# Mutating a nanobody against a Thermus DUF4177 protein

The target was a DUF4177 domain-containing protein from Thermus, possibly one domain of it: MPWEYKVYPLPRDLALPKRKDQTPEQAVSQTIERLLNEMAVGGWEYYRTETVNVSELPGCLGSLLGQKEVTRSFNFIVFRRPRSSS

The starting nanobody, numbered sequentially along its chain, was: QVQLVESGGGVVQAGGSLRLSCAASGSLSNALSMAWYRQAPGNVRRLVAAIGIMMGDINYEDSVRGRFTISRDNAENTVSLQMNSLKPEDTAIYYCNVILYDSRTRQRSNSWGQGTQVTVSS

The two are predicted to dock like this:
Amino acid sequence: MPWEYKVYPLPRDLALPKRKDQTPEQAVSQTIERLLNEMAVGGWEYYRTETVNVSELPGCLGSLLGQKEVTRSFNFIVFRRPRSSS
Amino acid sequence: QVQLVESGGGVVQAGGSLRLSCAASGSLSNALSMAWYRQAPGNVRRLVAAIGIMMGDINYEDSVRGRFTISRDNAENTVSLQMNSLKPEDTAIYYCNVILYDSRTRQRSNSWGQGTQVTVSS
């Protein structure tokens, strides 16, 4: 009954060259469609996209050099499927 | 069109190892996954292991997890199945498979190899 999940980073695994006669938006759309259908072969369905913000504080030396806290955004795509055996 | 040729099958004693290889000819630009299936006598063909082309996602049948390893050569159109700790119940014909996706028609299709026999004697 419970779900199992898989999480993949984006866009690191989605960058593909666009095709001739495509807009960038169409190329991205087709890439996402292929990704979703690839995962569907294993029974995985799209669940959600998450953005996680991670803050990195400078070390003592970094603060002395004027470095500031840096926030990075990481985008993830989450897939799920029902467990086949519980 | 994709054509698949399996190799590496044979006879091995229980506890032994074999490595299957599958070479694909033709374009994999429309491929979603490459996989190994097996069919024992009197049974239906069942998935053993699959690897996704774009995401590299790997799925195993429960009975082979930890013993079999599917891998794909990044630069080549080949997929391999390393089979360790073989058991008599692993005896089957092993088939290479590719699932293709046509984005214009939104239809999937399968290509199959001819199969390679794996026999595990006790």

All structures and binding outcomes here were predicted from modelled interfaces, not measured.

1. The first mutant changed the nanobody's CDR2, D to H at position 57 and I to P at position 58, and came out behind the starting design in the prediction. D57 had formed a salt bridge with target K6 and a hydrogen bond with Y8, while I58's backbone bonded to K6. No reliable pose emerged, perhaps because histidine lacks the negative charge and proline constrains the backbone.

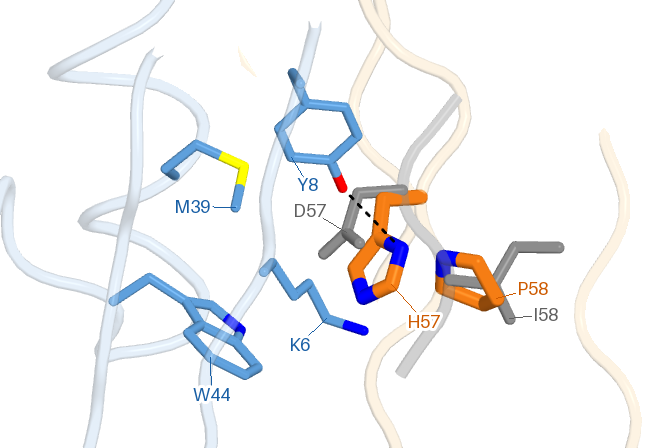
D to H at 57 and I to P at 58 near target K6 and Y8, with old side chains gray, new ones orange and target residues blue. The close-ups each come from a single predicted structure, whose polar contacts are dashed; a bond that most other predictions lack is treated as absent in the text.

2. Changing N to E at position 59 and I to V at position 99 (CDR3) gave a predicted gain and a new running best. Glutamate kept the hydrogen bond to target W44 and formed salt bridges with K6 and R81, a plausible source of the advantage. V99 still packed against target V41, now joined by the nanobody's R108.

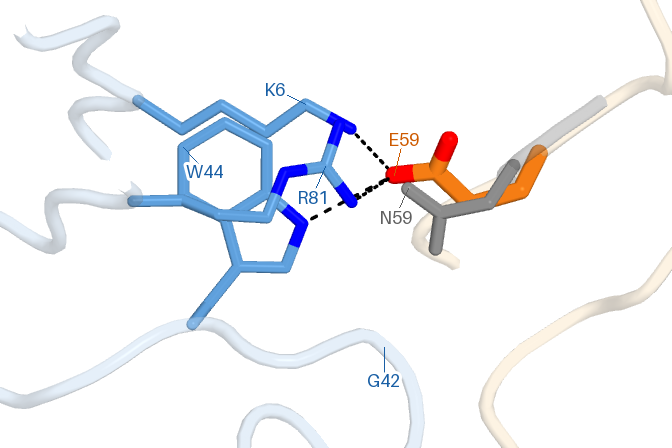
N to E at 59 beside target K6, W44 and R81.

3. A to D at position 31 (CDR1), with I to K at position 53, was predicted to be neutral and was not kept. Both positions retained their hydrogen bonds, to target R34 and E38 respectively. These came from the backbone, which may explain why the side chains mattered little.

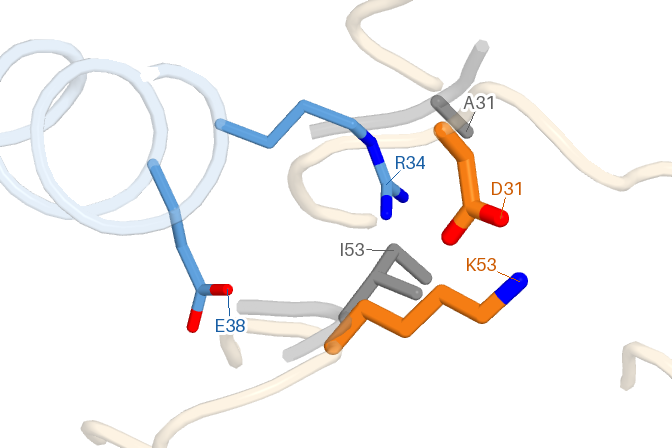
A to D at 31 and I to K at 53 near target R34 and E38.

4. S to N at position 33, with E to R at position 59, underperformed in silico. N33 made fuller contact with target V41, but R59 only rested against G42, losing both salt bridges and the W44 bond. A positive charge probably suited the target's K6 and R81 poorly.

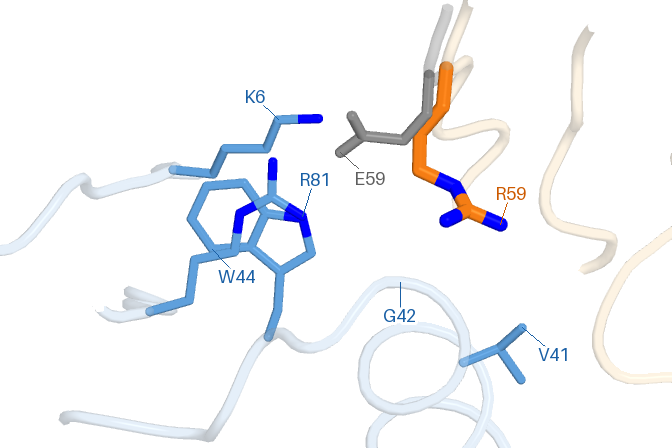
E to R at 59 near target K6, G42, W44 and R81.

5. M to L at position 55 and G to K at position 56 came out ahead in the prediction, and both were carried forward. Leucine kept methionine's packing against target Y8, L35 and M39 and traded side-chain contact with E38 for F79, suggesting a better fit to this hydrophobic patch. Like glycine, K56 only grazed E38.

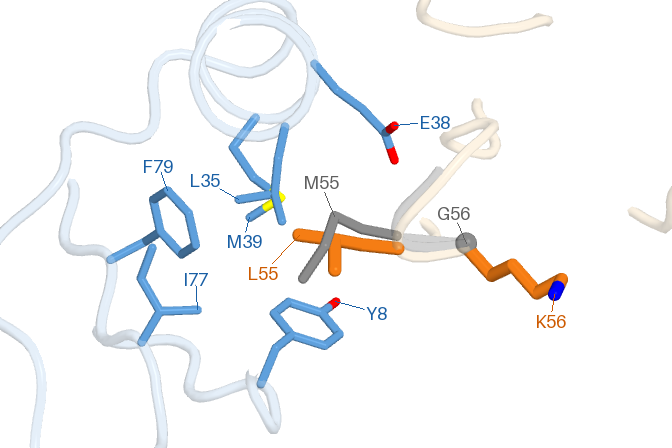
M to L at 55 and G to K at 56 near target Y8, L35, E38, M39 and F79.

6. A predicted loss followed M to F at position 54 and E to N at position 59. Phenylalanine added target T31 to the existing R34 and L35 contacts. Asparagine, however, offered just one hydrogen bond to K6 in place of two salt bridges and the W44 bond, which likely cost more.

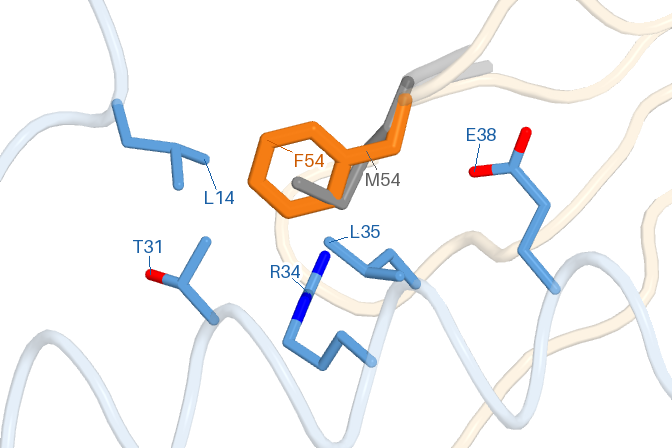
M to F at 54 beside target T31, R34 and L35.

7. N to F at position 30, with L to S at position 55, was predicted to be damaging. Position 30 hardly reached target R34 either way. Serine added a hydrogen bond to E38 but lost L35, M39 and F79, so it was probably too small and polar for the patch.

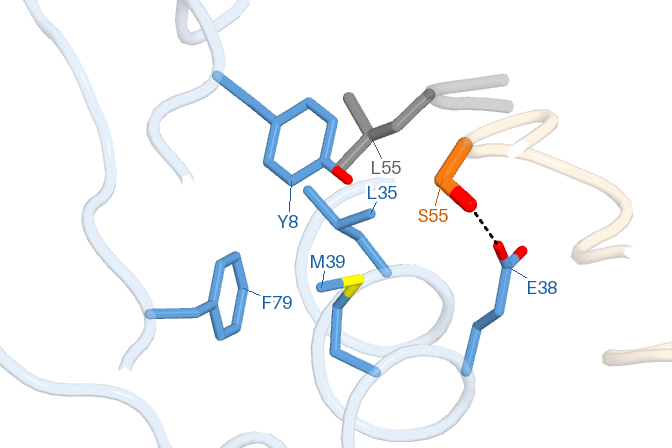
L to S at 55 near target Y8, L35, E38, M39 and F79.

8. I to V at position 53 and R to K at position 106 were predicted to be tolerated, leaving the running best unchanged. V53 preserved the backbone bond to target E38, and K106 preserved the salt bridge to E33. Either positive side chain seemed adequate there.

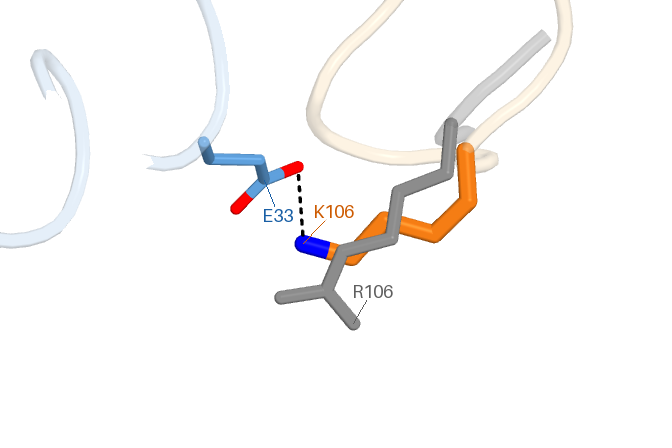
R to K at 106 beside target E33.

9. The mutant with E to Y at position 59 and Y to T at position 101 fell far behind in the prediction. Neither new residue held a steady contact. Gone were E59's salt bridges and Y101's packing and hydrogen bonds with target E33 and N37, which threonine was presumably too short to reach.

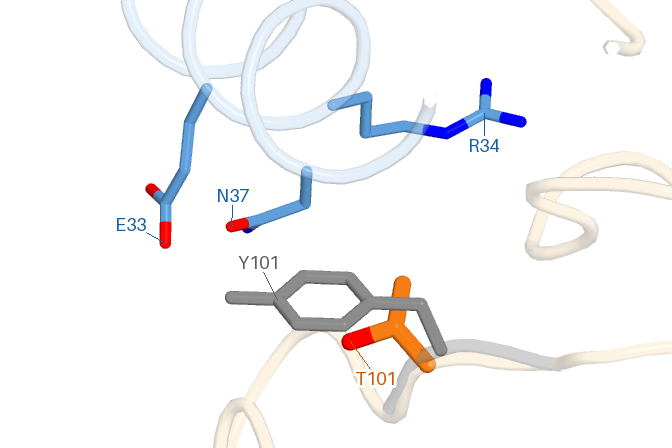
Y to T at 101 near target E33, R34 and N37.

10. L to K at position 32, with L to M at position 55, produced a large predicted loss. L32 had packed against target N37, E38 and V41, but the mutant had no trustworthy pose. Since earlier designs had accommodated M55, the charged lysine was the likelier culprit.

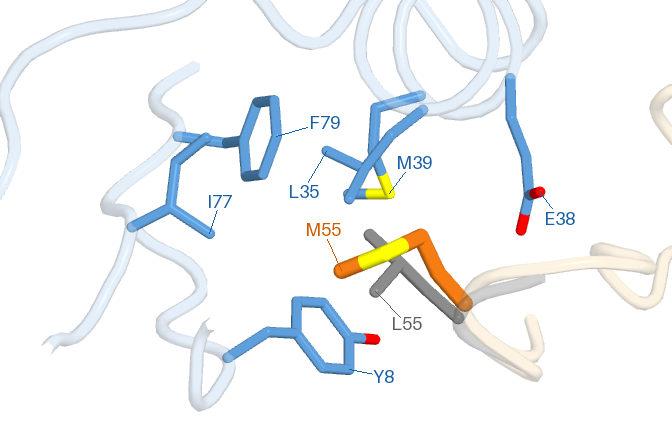
L to M at 55, overlaid on the earlier design's pose, near target Y8, L35, M39 and F79.

11. D to N at position 57 and I to F at position 58 underperformed badly in silico. Asparagine resembles aspartate without the charge, yet it kept only packing against target Y8, losing the K6 salt bridge, the Y8 hydrogen bond and the M39 contact. Position 58 stayed marginal, which pointed toward the missing carboxylate.

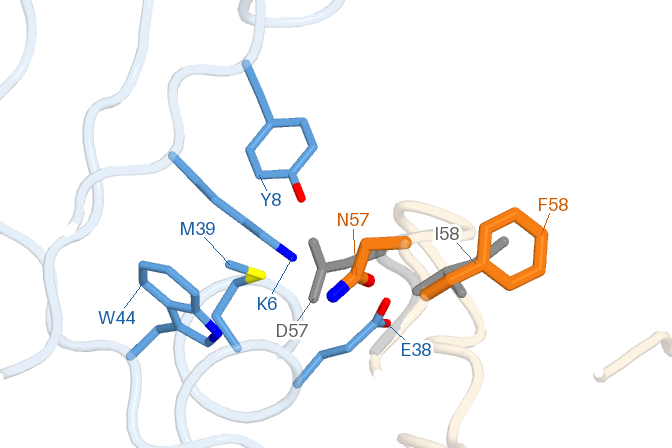
D to N at 57 and I to F at 58 near target K6, Y8 and M39.

12. With L to F at position 55 and D to A at position 57, the design came out behind in the prediction. The ring kept leucine's contacts and also reached target I77, but alanine only brushed K6, Y8 and M39. Any benefit from extra packing apparently failed to offset losing aspartate's polar bonds.

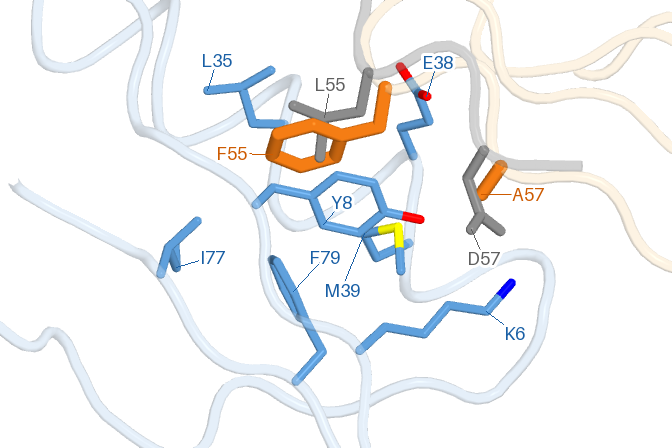
L to F at 55 and D to A at 57 near target K6, Y8, M39, I77 and F79.

13. S to V at position 33 and M to I at position 54 were predicted to be advantageous, giving a new running best. Valine packed against target V41, which serine had scarcely touched, and isoleucine kept methionine's contacts with R34 and L35. The nanobody's K56 also gained a backbone bond to E38. Better hydrophobic fit was plausible, though neither mutation was tested alone.

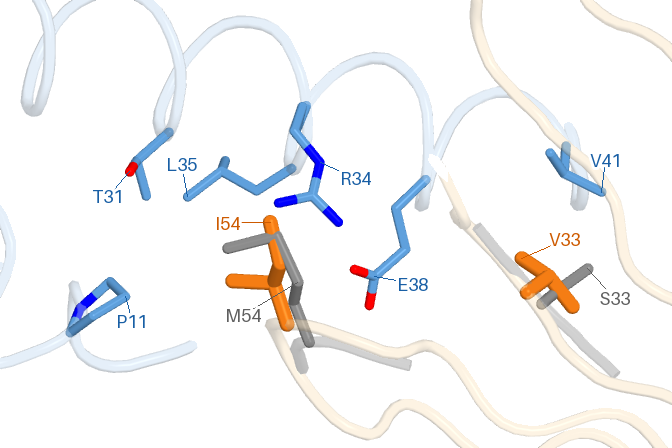
S to V at 33 and M to I at 54 near target R34, L35, E38 and V41.

14. G to F at position 52, with I to M at position 54, brought a predicted loss. F52 packed against target E38, M39 and G42, and M54 broadened its contacts. However, the nanobody's L55 lost F79, K56 lost its E38 bond and D57 packed less against K6, suggesting that the bulky ring displaced the loop.

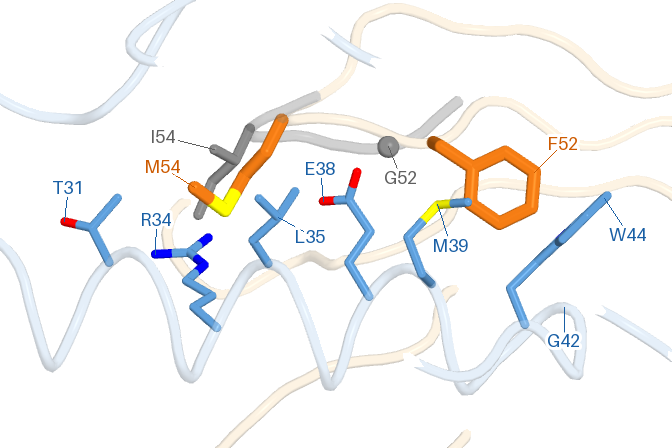
G to F at 52 and I to M at 54 near target R34, L35, E38, M39 and G42.

15. L to F at position 55 and Y to N at position 101 were predicted to be severely damaging. F55 again extended to target I77, although K56's backbone bond disappeared. N101 lost target E33 and barely reached N37, making the missing tyrosine the stronger suspect.

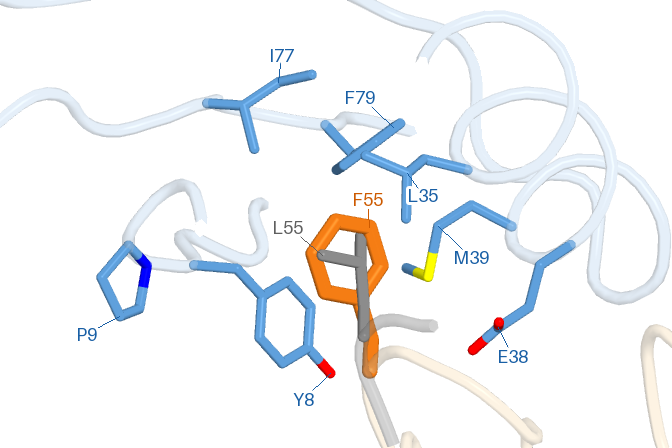
L to F at 55 among target Y8, L35, M39, I77 and F79.

16. L to Y at position 32, with L to R at position 55, came out far behind in the prediction. The leucines had packed against the target's helix around E38 and its hydrophobic patch, respectively. Without a dependable pose, crowding by tyrosine and burial of arginine's charge remained guesses.

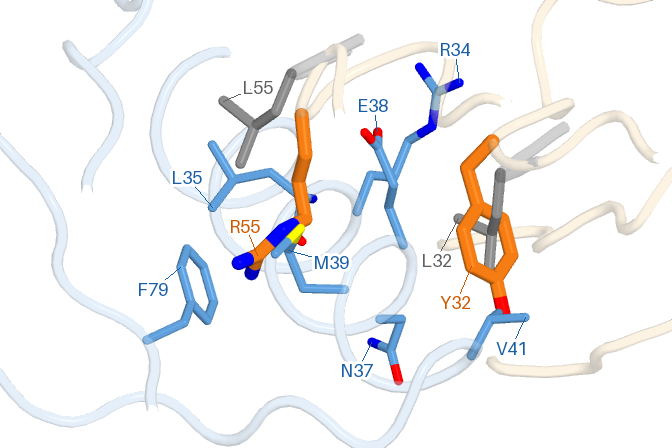
L to Y at 32 and L to R at 55, overlaid on the earlier design's pose, near target L35, N37, E38 and F79.

17. Another large predicted loss came with I to R at position 54 and E to G at position 59. The complex could not be placed with confidence. Arginine may have been repelled by target R34, where isoleucine had packed, and glycine had no side chain to pair with K6 and R81.

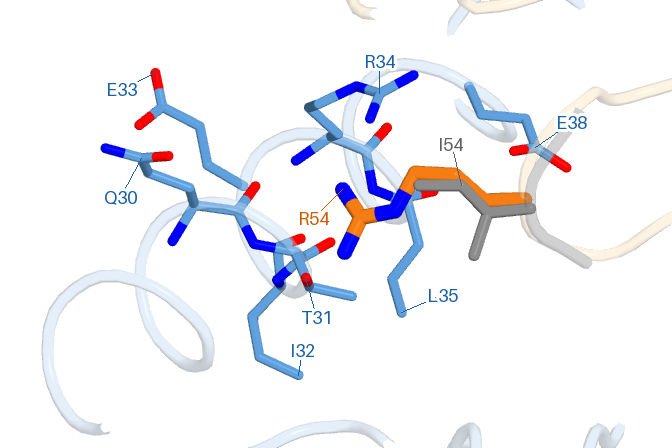
I to R at 54, overlaid on the earlier design's pose, near target T31, R34 and L35.

18. S to Y at position 29 and G to R at position 52 underperformed in silico. Y29 retained the backbone bond to target R34. R52 packed against E38 and M39 but brought its positive charge near K6. The nanobody's L55, K56 and D57 lost the same contacts as with F52, again suggesting crowding.

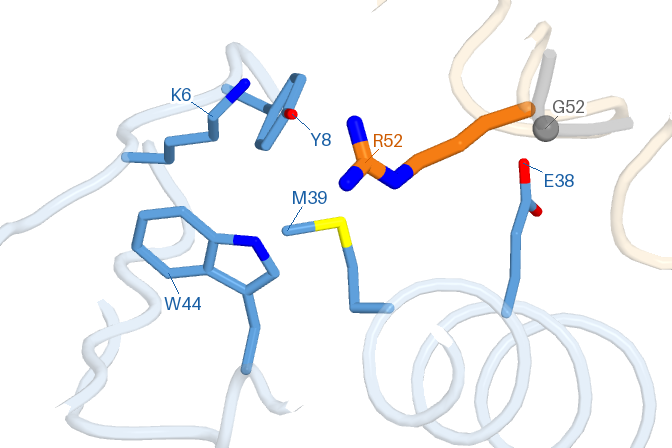
G to R at 52 near target K6, E38 and M39.

The best design was mutant 13, carrying V33, I54, L55, K56, E59 and V99. It far outperformed the start in silico, with a moderately confident predicted interface.

Its sequence was: QVQLVESGGGVVQAGGSLRLSCAASGSLSNALVMAWYRQAPGNVRRLVAAIGIILKDIEYEDSVRGRFTISRDNAENTVSLQMNSLKPEDTAIYYCNVVLYDSRTRQRSNSWGQGTQVTVSS

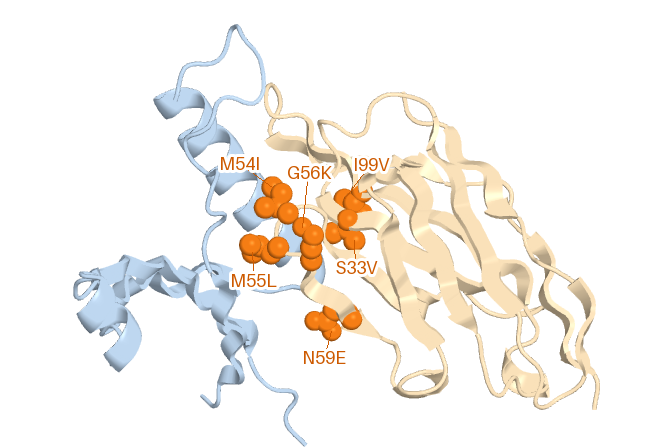
The final complex, with the target pale blue, the nanobody pale orange and side chains that differ from the start as orange spheres.

Because mutations came in pairs, the lessons for single positions are inferences. The predictions favored a CDR2 with acidic residues at 57 and 59, facing the target's K6, Y8, W44 and R81. Beside them, they favored branched hydrophobic side chains: L55 against target Y8, L35, M39 and F79, and I54 against R34 and L35. The backbone of nanobody residues 53 to 56 bonded to target E38.

Along the target's helix, the favored design placed L32 against R34, N37 and E38, valines at 33 and 99 against V41, tyrosine at 101 against E33 and N37, and a positive residue at 106 beside E33. Nanobody positions 31 and 53, which bonded through the backbone, appeared permissive.

The predictions argued against removing either acid, shrinking Y101, replacing G52 with something bulky, or putting charged or polar residues at 32, 54 or 55.